Student: The target is a bacterial S-adenosylmethionine decarboxylase.

Target sequence: MNTTPLTDIAPDIFRKRLLLEGYFSVEVSAETLLKYFSHITTELGLRTYGDPIVHETRGAGKNVNEGFDGFVPLIDSGIYISVWVNPKFLSTIIYTCGEFDSETAVNAVKDFFQISEFQAAIF

Starting minibinder: RIETDYRRTEEDGARLTLFIFRDGDRRRGYPIVFANTPDGIRVGVRVVRATSDEEVLRAARALFDQVKRAVNR

Predicted starting complex, target first:
């Protein structure tokens, strides 16, 4: 995975963004994603602003694009996940206004979804 | 209590996914943009605080266009 070269237009405001993508081996449903949000926020000590939402996606007539989009709002931040159920691939962004341990986050996501092949980046 | 909305738009090889959370007069928008480039994937995310859906949509469109301009098209 390549880097995400965004210009930081507000360098005085702390924020940290972790992207992790990889192939998972567990079965994923909307309930799985709700449990993921609860798990990752607990592991990282992050406070939520509201309840998570999950939407099933249709792949514009292509099976490879079927899956889910999910999000949980944090205080001034959030956690996003997109799942492609047929290729068993996911992409998640953990965006916070506070510090979190990147290694802990990566391991928690990998363990939760049993990810075998992955890439991660701070951006 | 908190109402939610979800939108997804694809344009010019880029995707905007937008979550809107409505709490009374308050809006929080969470646009996420992915765009493919020859150099890789560009990602844009924001938190938008607003008092109307229109403000959220305008900010989400601005991020979407910013990322699209950055991807050599």
């Amino acid at each position: 995975m390549n880097t995400t070269p965004l210009t930081d237009i507000a360098p005085d405001i702390f924020r940290k963004r972790l992207l992790l993508e990889g192939y998972f081996s567990v079965e994923v449903s909307a309930e799985t994603l709700l449990k993921y949000f609860s798990h990752i926020t607990t592991e990282l000590g992050l406070r939520t602003y509201g309840d998570p939402i999950v939407h099933e996606t249709r792949g514009a007539g292509k099976n490879v694009n079927e899956g889910f989009d999910g999000f949980v709002p944090l205080i001034d931040s959030g956690i996003y996940i997109s799942v492609w159920v047929n290729p068993k691939f996911l992409s998640t962004i953990i965006y916070t206004c506070g510090e979190f341990d990147s290694e802990t986050a990566v391991n928690a996501v990998k363990d939760f979804f049993q990810i075998s092949e992955f890439q991660a980046a701070i951006f | 209590r908190i109402e939610t909305d979800y939108r997804r738009t694809e344009e010019d090889g880029a995707r905007l996914t937008l979550f809107i959370f409505r709490d009374g007069d308050r809006r929080r928008g969470y646009p996420i943009v992915f765009a493919n480039t020859p150099d890789g994937i560009r990602v844009g995310v924001r938190v938008v605080r607003a008092t109307s859906d229109e403000e959220v949509l305008r900010a989400a469109r601005a991020l979407f266009d910013q990322v699209k301009r950055a991807v050599n098209r």

All structures and outcomes here are computed predictions, with no experimental measurement behind them.

What happens in the first round, with D5W and R8H in the binder's first strand and I41T in its fourth?

Tutor: The variant is predicted to bind more weakly, so the starting sequence remains the working design. Binder R8 originally forms a salt bridge with target D69, which a mostly neutral histidine would probably not sustain. But the variant cannot be placed reliably on the target, and no single change can be blamed.

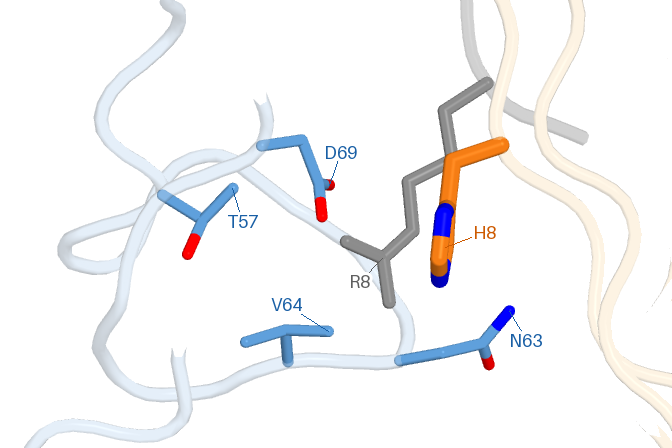
R8H near target T57 and D69, with the old side chain gray, the new one orange and target residues blue. Here and below, any dashes link polar atoms that lie close in one sampled model; only those that persist from model to model count as bonds in the text.

Student: What about F21Y, in the second strand?

Tutor: Predicted binding is much tighter, and the change is kept. Both rings rest against target I53, F71 and P73, but tyrosine adds a hydrogen bond to the backbone of target D51. The gain likely comes from adding a polar anchor while preserving the hydrophobic fit.

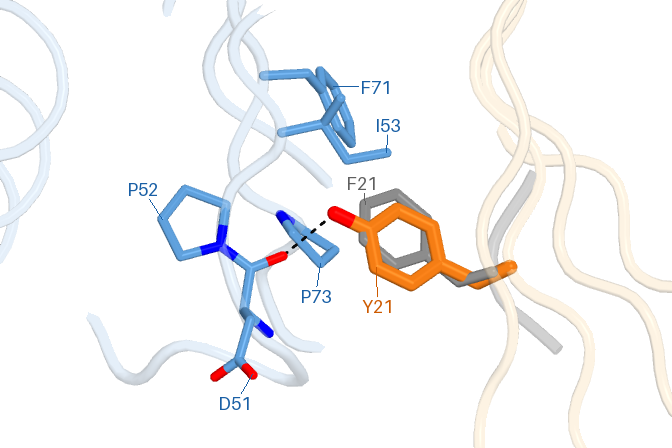
F21Y among target D51, I53, F71 and P73.

Student: And F34R, in the third strand?

Tutor: It is predicted to bind more tightly and joins the working design. Phenylalanine lies against target L19, Y80 and I93, whereas arginine forms a salt bridge with target E21 and leans on W84. Its long, positive side chain seems suited to an acid beside an aromatic ring. Binder R15 also gains a hydrogen bond to target S82, and binder V43 meets target I93.

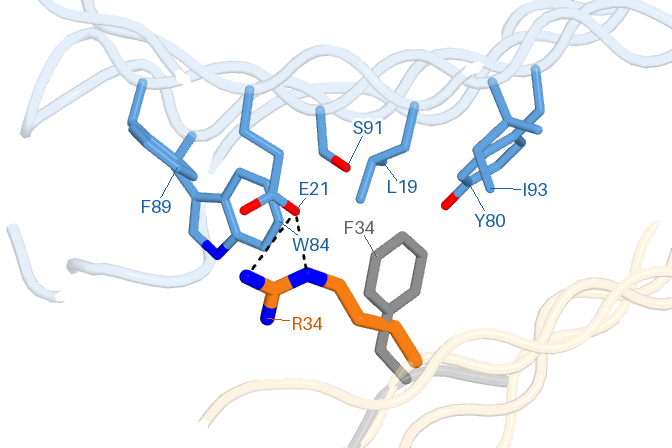
F34R with target L19, E21, Y80, W84 and I93.

Student: How does G44I, in the fourth strand, fare?

Tutor: Much weaker binding is predicted, so glycine stays. Isoleucine reaches target L6 where glycine has no lasting contact, but binder V43 and V45 lose target F123, and binder R46 comes near the similarly positive target R17. The added bulk may disturb how this strand sits.

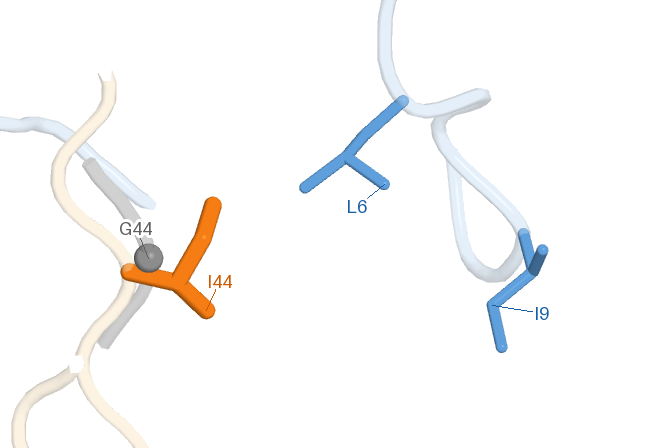
G44I beside target L6 and I9.

Student: Suppose R15Y and F19V, in the second strand, come with G40S in a loop?

Tutor: That combination is predicted to bind far more weakly and is dropped. In the working design, F19 covers target I53, D69, G70, F71 and Y80, R15 engages target S82 and W84, and G40 has no stable partner. Valine probably cannot fill the ring's place, but the variant's placement is uncertain and the changes cannot be separated.

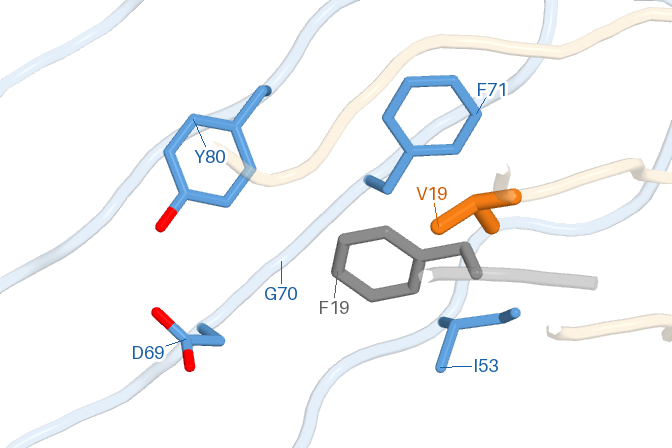
F19V laid onto the earlier design's pose, with target I53, D69, F71 and Y80.

Student: What does V45F do in the fourth strand?

Tutor: It weakens predicted binding, so valine remains. Valine contacts target R17, I93, Y95 and F123. Phenylalanine trades R17 and F123 for target F71 and G78, and binder V43 loses F123 too. A larger hydrophobic group apparently fits this patch less well.

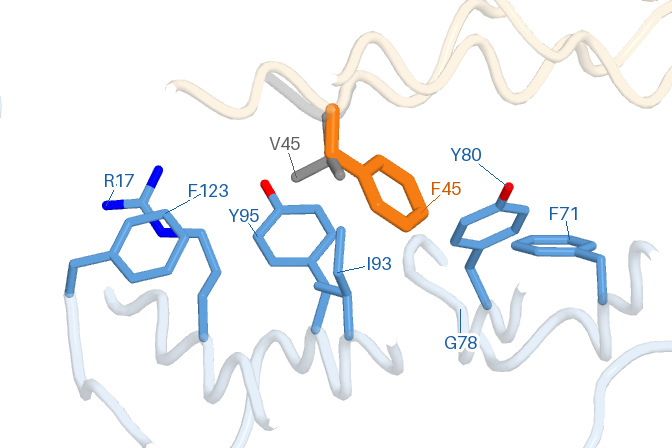
V45F among target R17, F71, I93, Y95 and F123.

Student: And R42K, on the same strand?

Tutor: Predicted binding is about the same, and arginine stays. It has no persistent contact at this stage, and lysine only grazes target T3 and T4, so exchanging these positive residues seems to matter little.

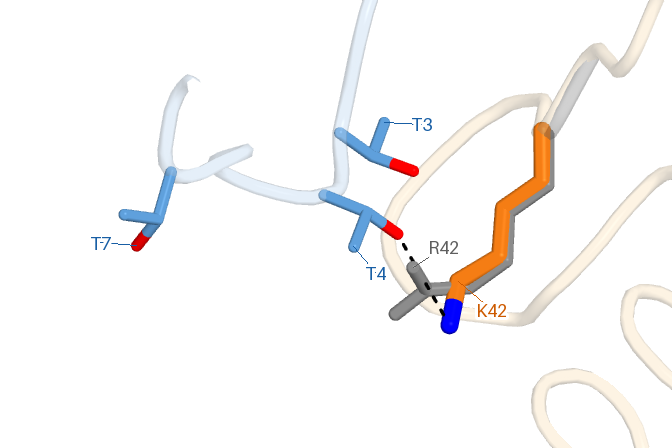
R42K near target T3, T4 and T7.

Student: What comes of I32L in the third strand, with I41V and V47T in the fourth?

Tutor: Together they are predicted to bind more tightly, and all three are carried forward. Binder V47 only brushes target D76, while threonine settles against it and hydrogen-bonds to its backbone. Binder position 32 keeps target Y80, and position 41 eases away from target L19. Elsewhere, binder Y30 and V45 gain Y80 and V43 gains L19, while binder T17 loses Y80 and R15 loses its bond to target S82. Threonine's hydroxyl is a plausible contributor, but this round does not isolate it.

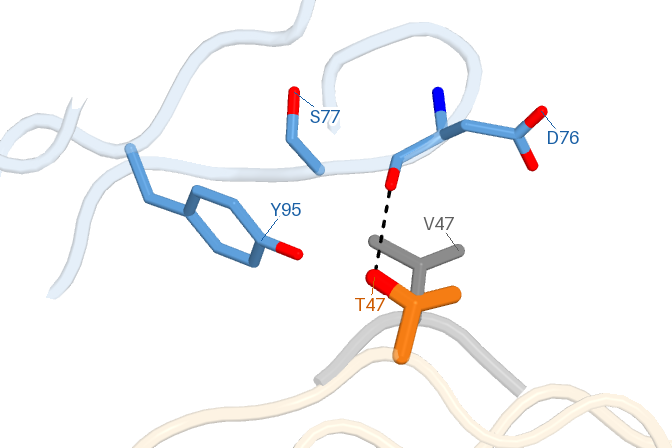
V47T beside target D76, S77 and Y95.

Student: What if that new valine changes again, with V41K?

Tutor: The design is predicted to bind much more weakly, so V41 is retained. Valine lightly touches target L19 and E21. Lysine makes a salt bridge with E21, but the binder shifts and its V43 loses target L19 and I93. The new charge pair may come at the expense of hydrophobic packing.

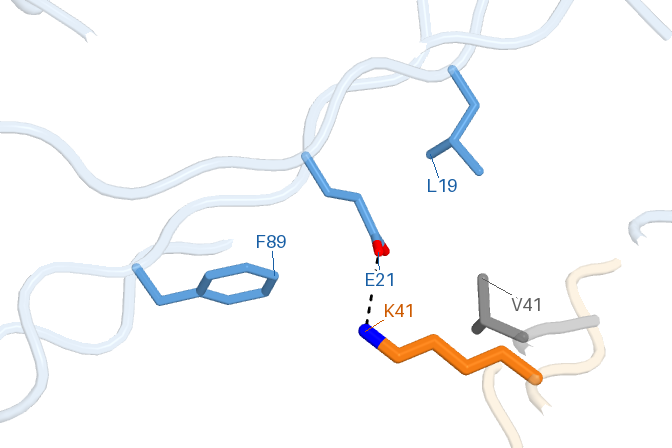
V41K with target L19, E21 and F89.

Student: How about G44A?

Tutor: There is little difference in predicted binding, and glycine is kept. Alanine skims target L6 and F123, and binder V41 picks up target M1. Taken with G44I, this suggests room for a methyl group but not for a bulky, branched side chain.

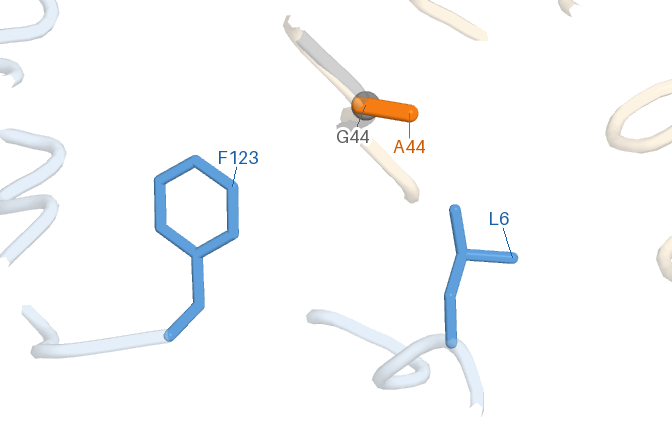
G44A near target L6 and F123.

Student: What about L32I, R34L and V41I together?

Tutor: Binding is predicted to be far weaker, and none is adopted. Leucine at 34 gives up the salt bridge to target E21 and the contact with W84. Binder I32 touches target F71 as well as Y80, and I41 stays marginal. Several neighbouring contacts also revert, with binder Y30 and V45 leaving Y80 and V43 leaving target L19. The lost bridge may be only part of the cost.

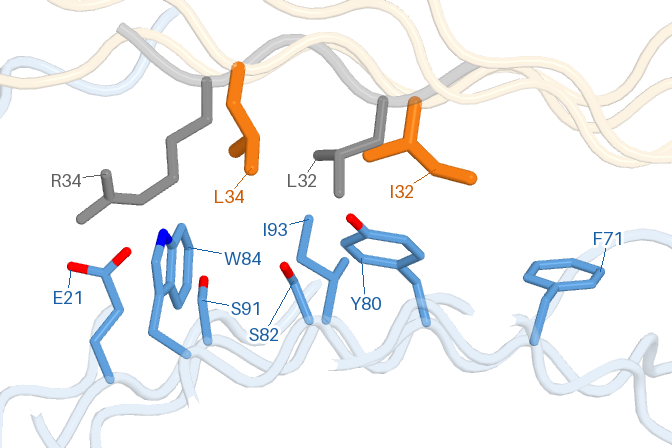
L32I and R34L with target E21, F71, Y80 and W84.

Student: And A62E, in the binder's helix?

Tutor: Predicted binding is essentially unchanged, so alanine stays. Neither residue makes lasting contact with the target, which probably explains why the added charge is tolerated.

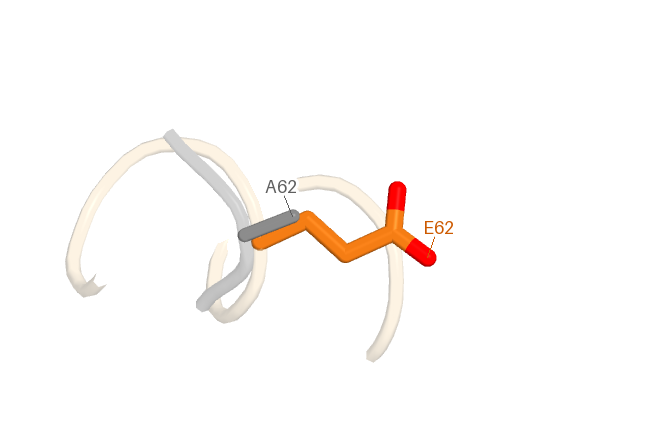
A62E, with no target residue close enough to be drawn.

Student: What does R34L do by itself?

Tutor: Alone, it is predicted to bind more weakly, and arginine remains. Leucine loses target E21 and W84 and only just reaches S91 and I93. Binder L32 gains target I93, but V43 loses target L19. This supports a role for arginine's charge and reach. The larger drop with L32I and V41I included suggests that those two, taken together, also cost something there.

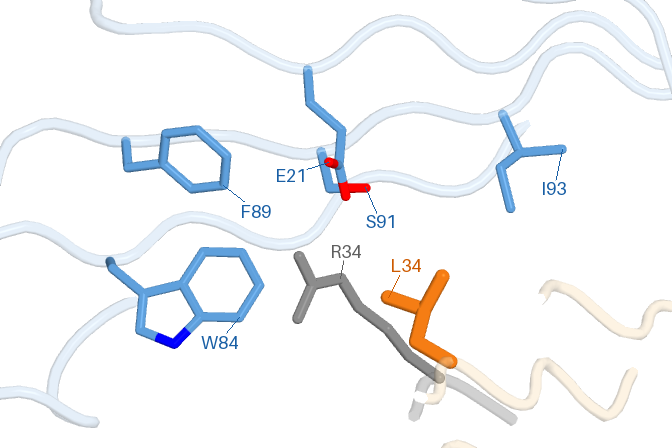
R34L among target E21, W84, S91 and I93.

Student: How does R73N, at the binder's C-terminus, turn out?

Tutor: It is predicted to bind about as tightly as the working design, which stays as it is. Arginine rests on target T3 and asparagine lets go, so that peripheral contact appears dispensable.

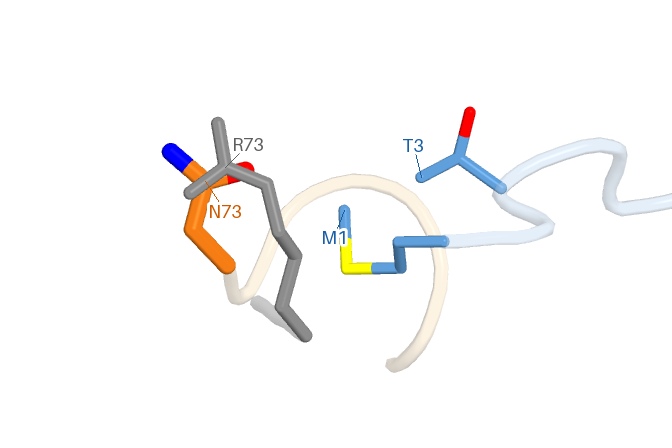
R73N near target M1 and T3.

Student: What happens with Y21S?

Tutor: Predicted binding weakens sharply, so tyrosine is kept. Serine loses the hydrogen bond to the target's D51 backbone and the packing against I53 and F71, and scarcely reaches P73. Binder F19 also loses target D69, and new contacts with target Y49 and S77 do not compensate. A hydroxyl seems useful here only with a ring to position it and cover the surface.

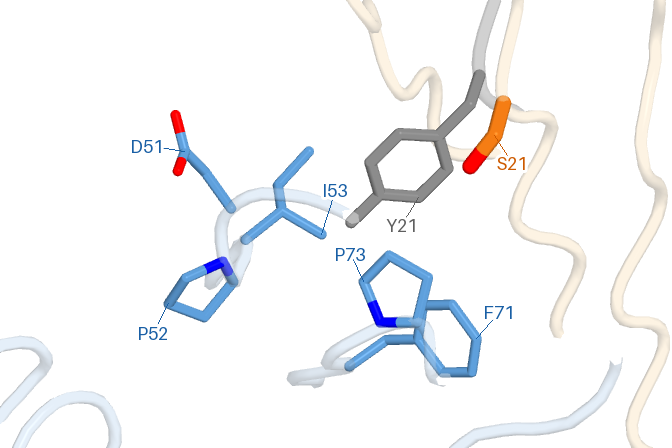
Y21S with target D51, I53, F71 and P73.

Student: And Y21L, combined with Y30R in the third strand and R73H?

Tutor: This variant is predicted to bind much more weakly and is set aside. No reliable bound arrangement emerges, so only the old contacts offer clues. Binder Y21 and Y30 both lie against target F71 and P73, and replacing both rings plausibly undermines that shared patch, though each change's share is unknown.

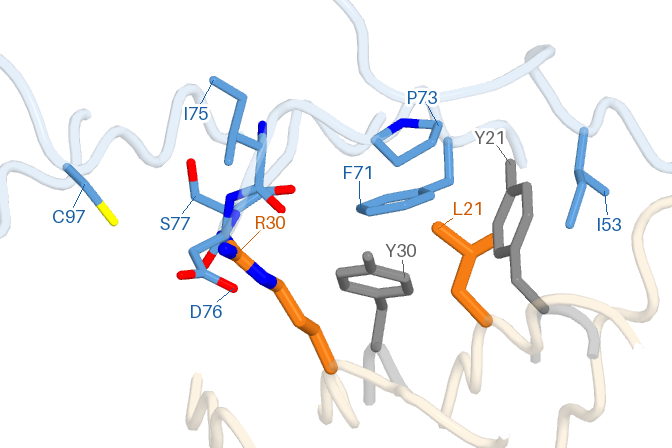
Y21L and Y30R laid onto the earlier design's pose, with target I53, F71, P73 and D76.

Student: What about V45E?

Tutor: Far weaker binding is predicted, and valine stays. Glutamate keeps target R17, Y80 and Y95 and even forms a salt bridge with R17, but it loses target F123, while binder V43 loses target L19. Taking a charge out of water into this largely aromatic patch probably costs more than the bridge returns.

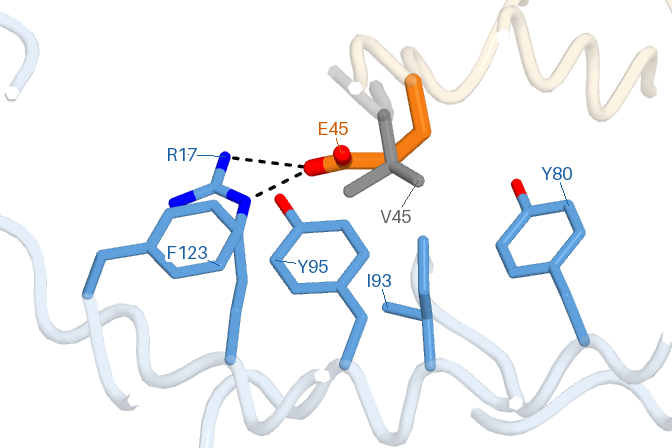
V45E among target R17, Y80, Y95 and F123.

Student: How does R34V compare with the working design?

Tutor: It is predicted to bind much more weakly, so R34 stays. Valine holds no stable target contact in place of those with E21 and W84, and binder V43 comes away from target L19 and I93. Like phenylalanine and leucine it lacks the charge, and its shortness may add to the loss.

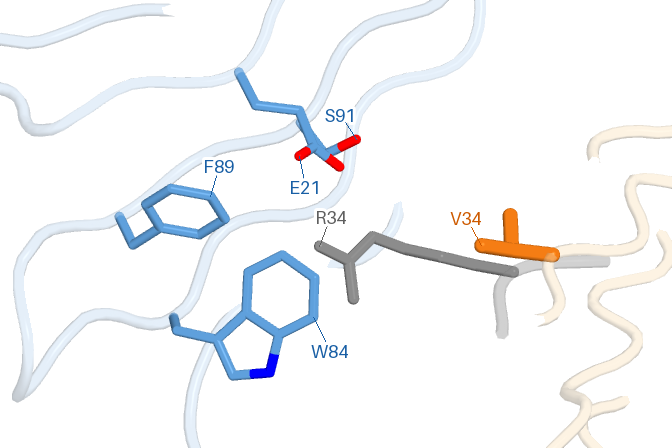
R34V with target E21, W84, F89 and S91.

Student: What follows from R15A, Y30Q and V43M, across the second, third and fourth strands?

Tutor: The set is predicted to bind more weakly and is not kept. Alanine removes a faint contact with target W84, and methionine retains valine's partners, target L19, I93 and F123. Glutamine hydrogen-bonds to target Y80 but loses P73. Binder R28 trades target Y49 for backbone bonds to L74 and S77, and binder R8 loses target T57. Losing the Y30 ring may matter, but these mixed contacts do not single out a cause.

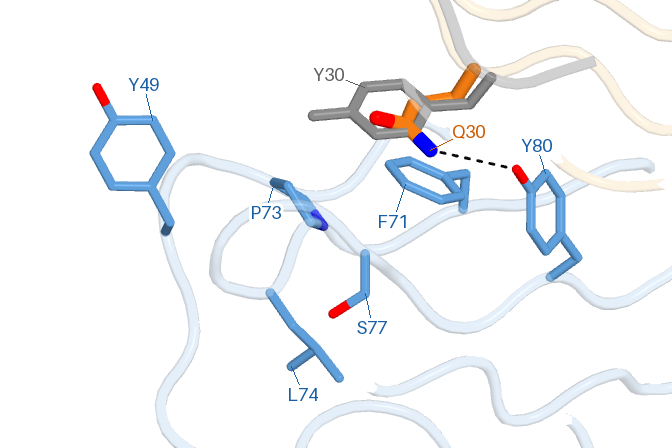
Y30Q near target F71, P73 and Y80.

Student: Which design comes out best overall?

Tutor: The working design carrying F21Y, I32L, F34R, I41V and V47T. It is predicted to bind much more tightly than the start, and its interface is modelled with confidence.

Final sequence: RIETDYRRTEEDGARLTLFIYRDGDRRRGYPLVRANTPDGVRVGVRTVRATSDEEVLRAARALFDQVKRAVNR

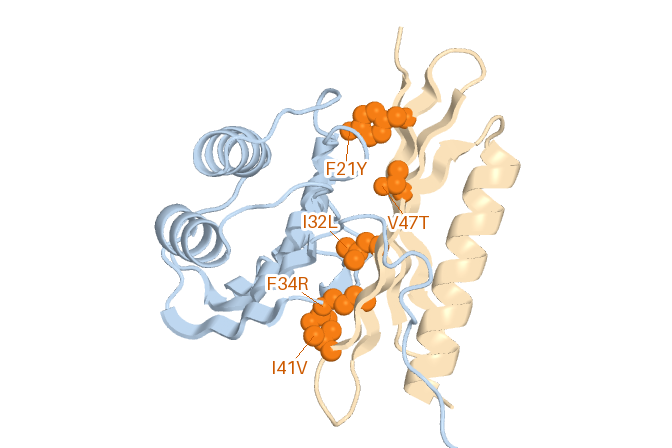
The whole final complex, with the target pale blue, the binder pale orange and side chains that differ from the start as orange spheres.

Student: So what does this target want from a binder?

Tutor: The predictions favor aromatic rings at binder positions 19, 21 and 30, spread over target I53, F71, P73 and Y80. The case is clearest for tyrosine at 21, which also bonds to the target's D51 backbone, since 19 and 30 change only in combinations. They also favor arginine at 34, reaching target E21 and W84, and compact hydrophobic residues at 43 and 45, against target L19, I93, Y95 and F123.

Around this core, binder Y6 and R8 engage target D69, and binder T47 and R49 engage target D76. The binder's L32, V41 and T47 are favored as a group, while positions 42, 62 and 73 tolerate the single changes tried.

The predictions argue against removing the central rings, putting a hydrophobic residue at 34, adding much bulk at 44 or 45, and placing lysine at 41 or glutamate at 45. In these models, a new salt bridge seems to pay only when the neighbouring packing of binder V43 survives.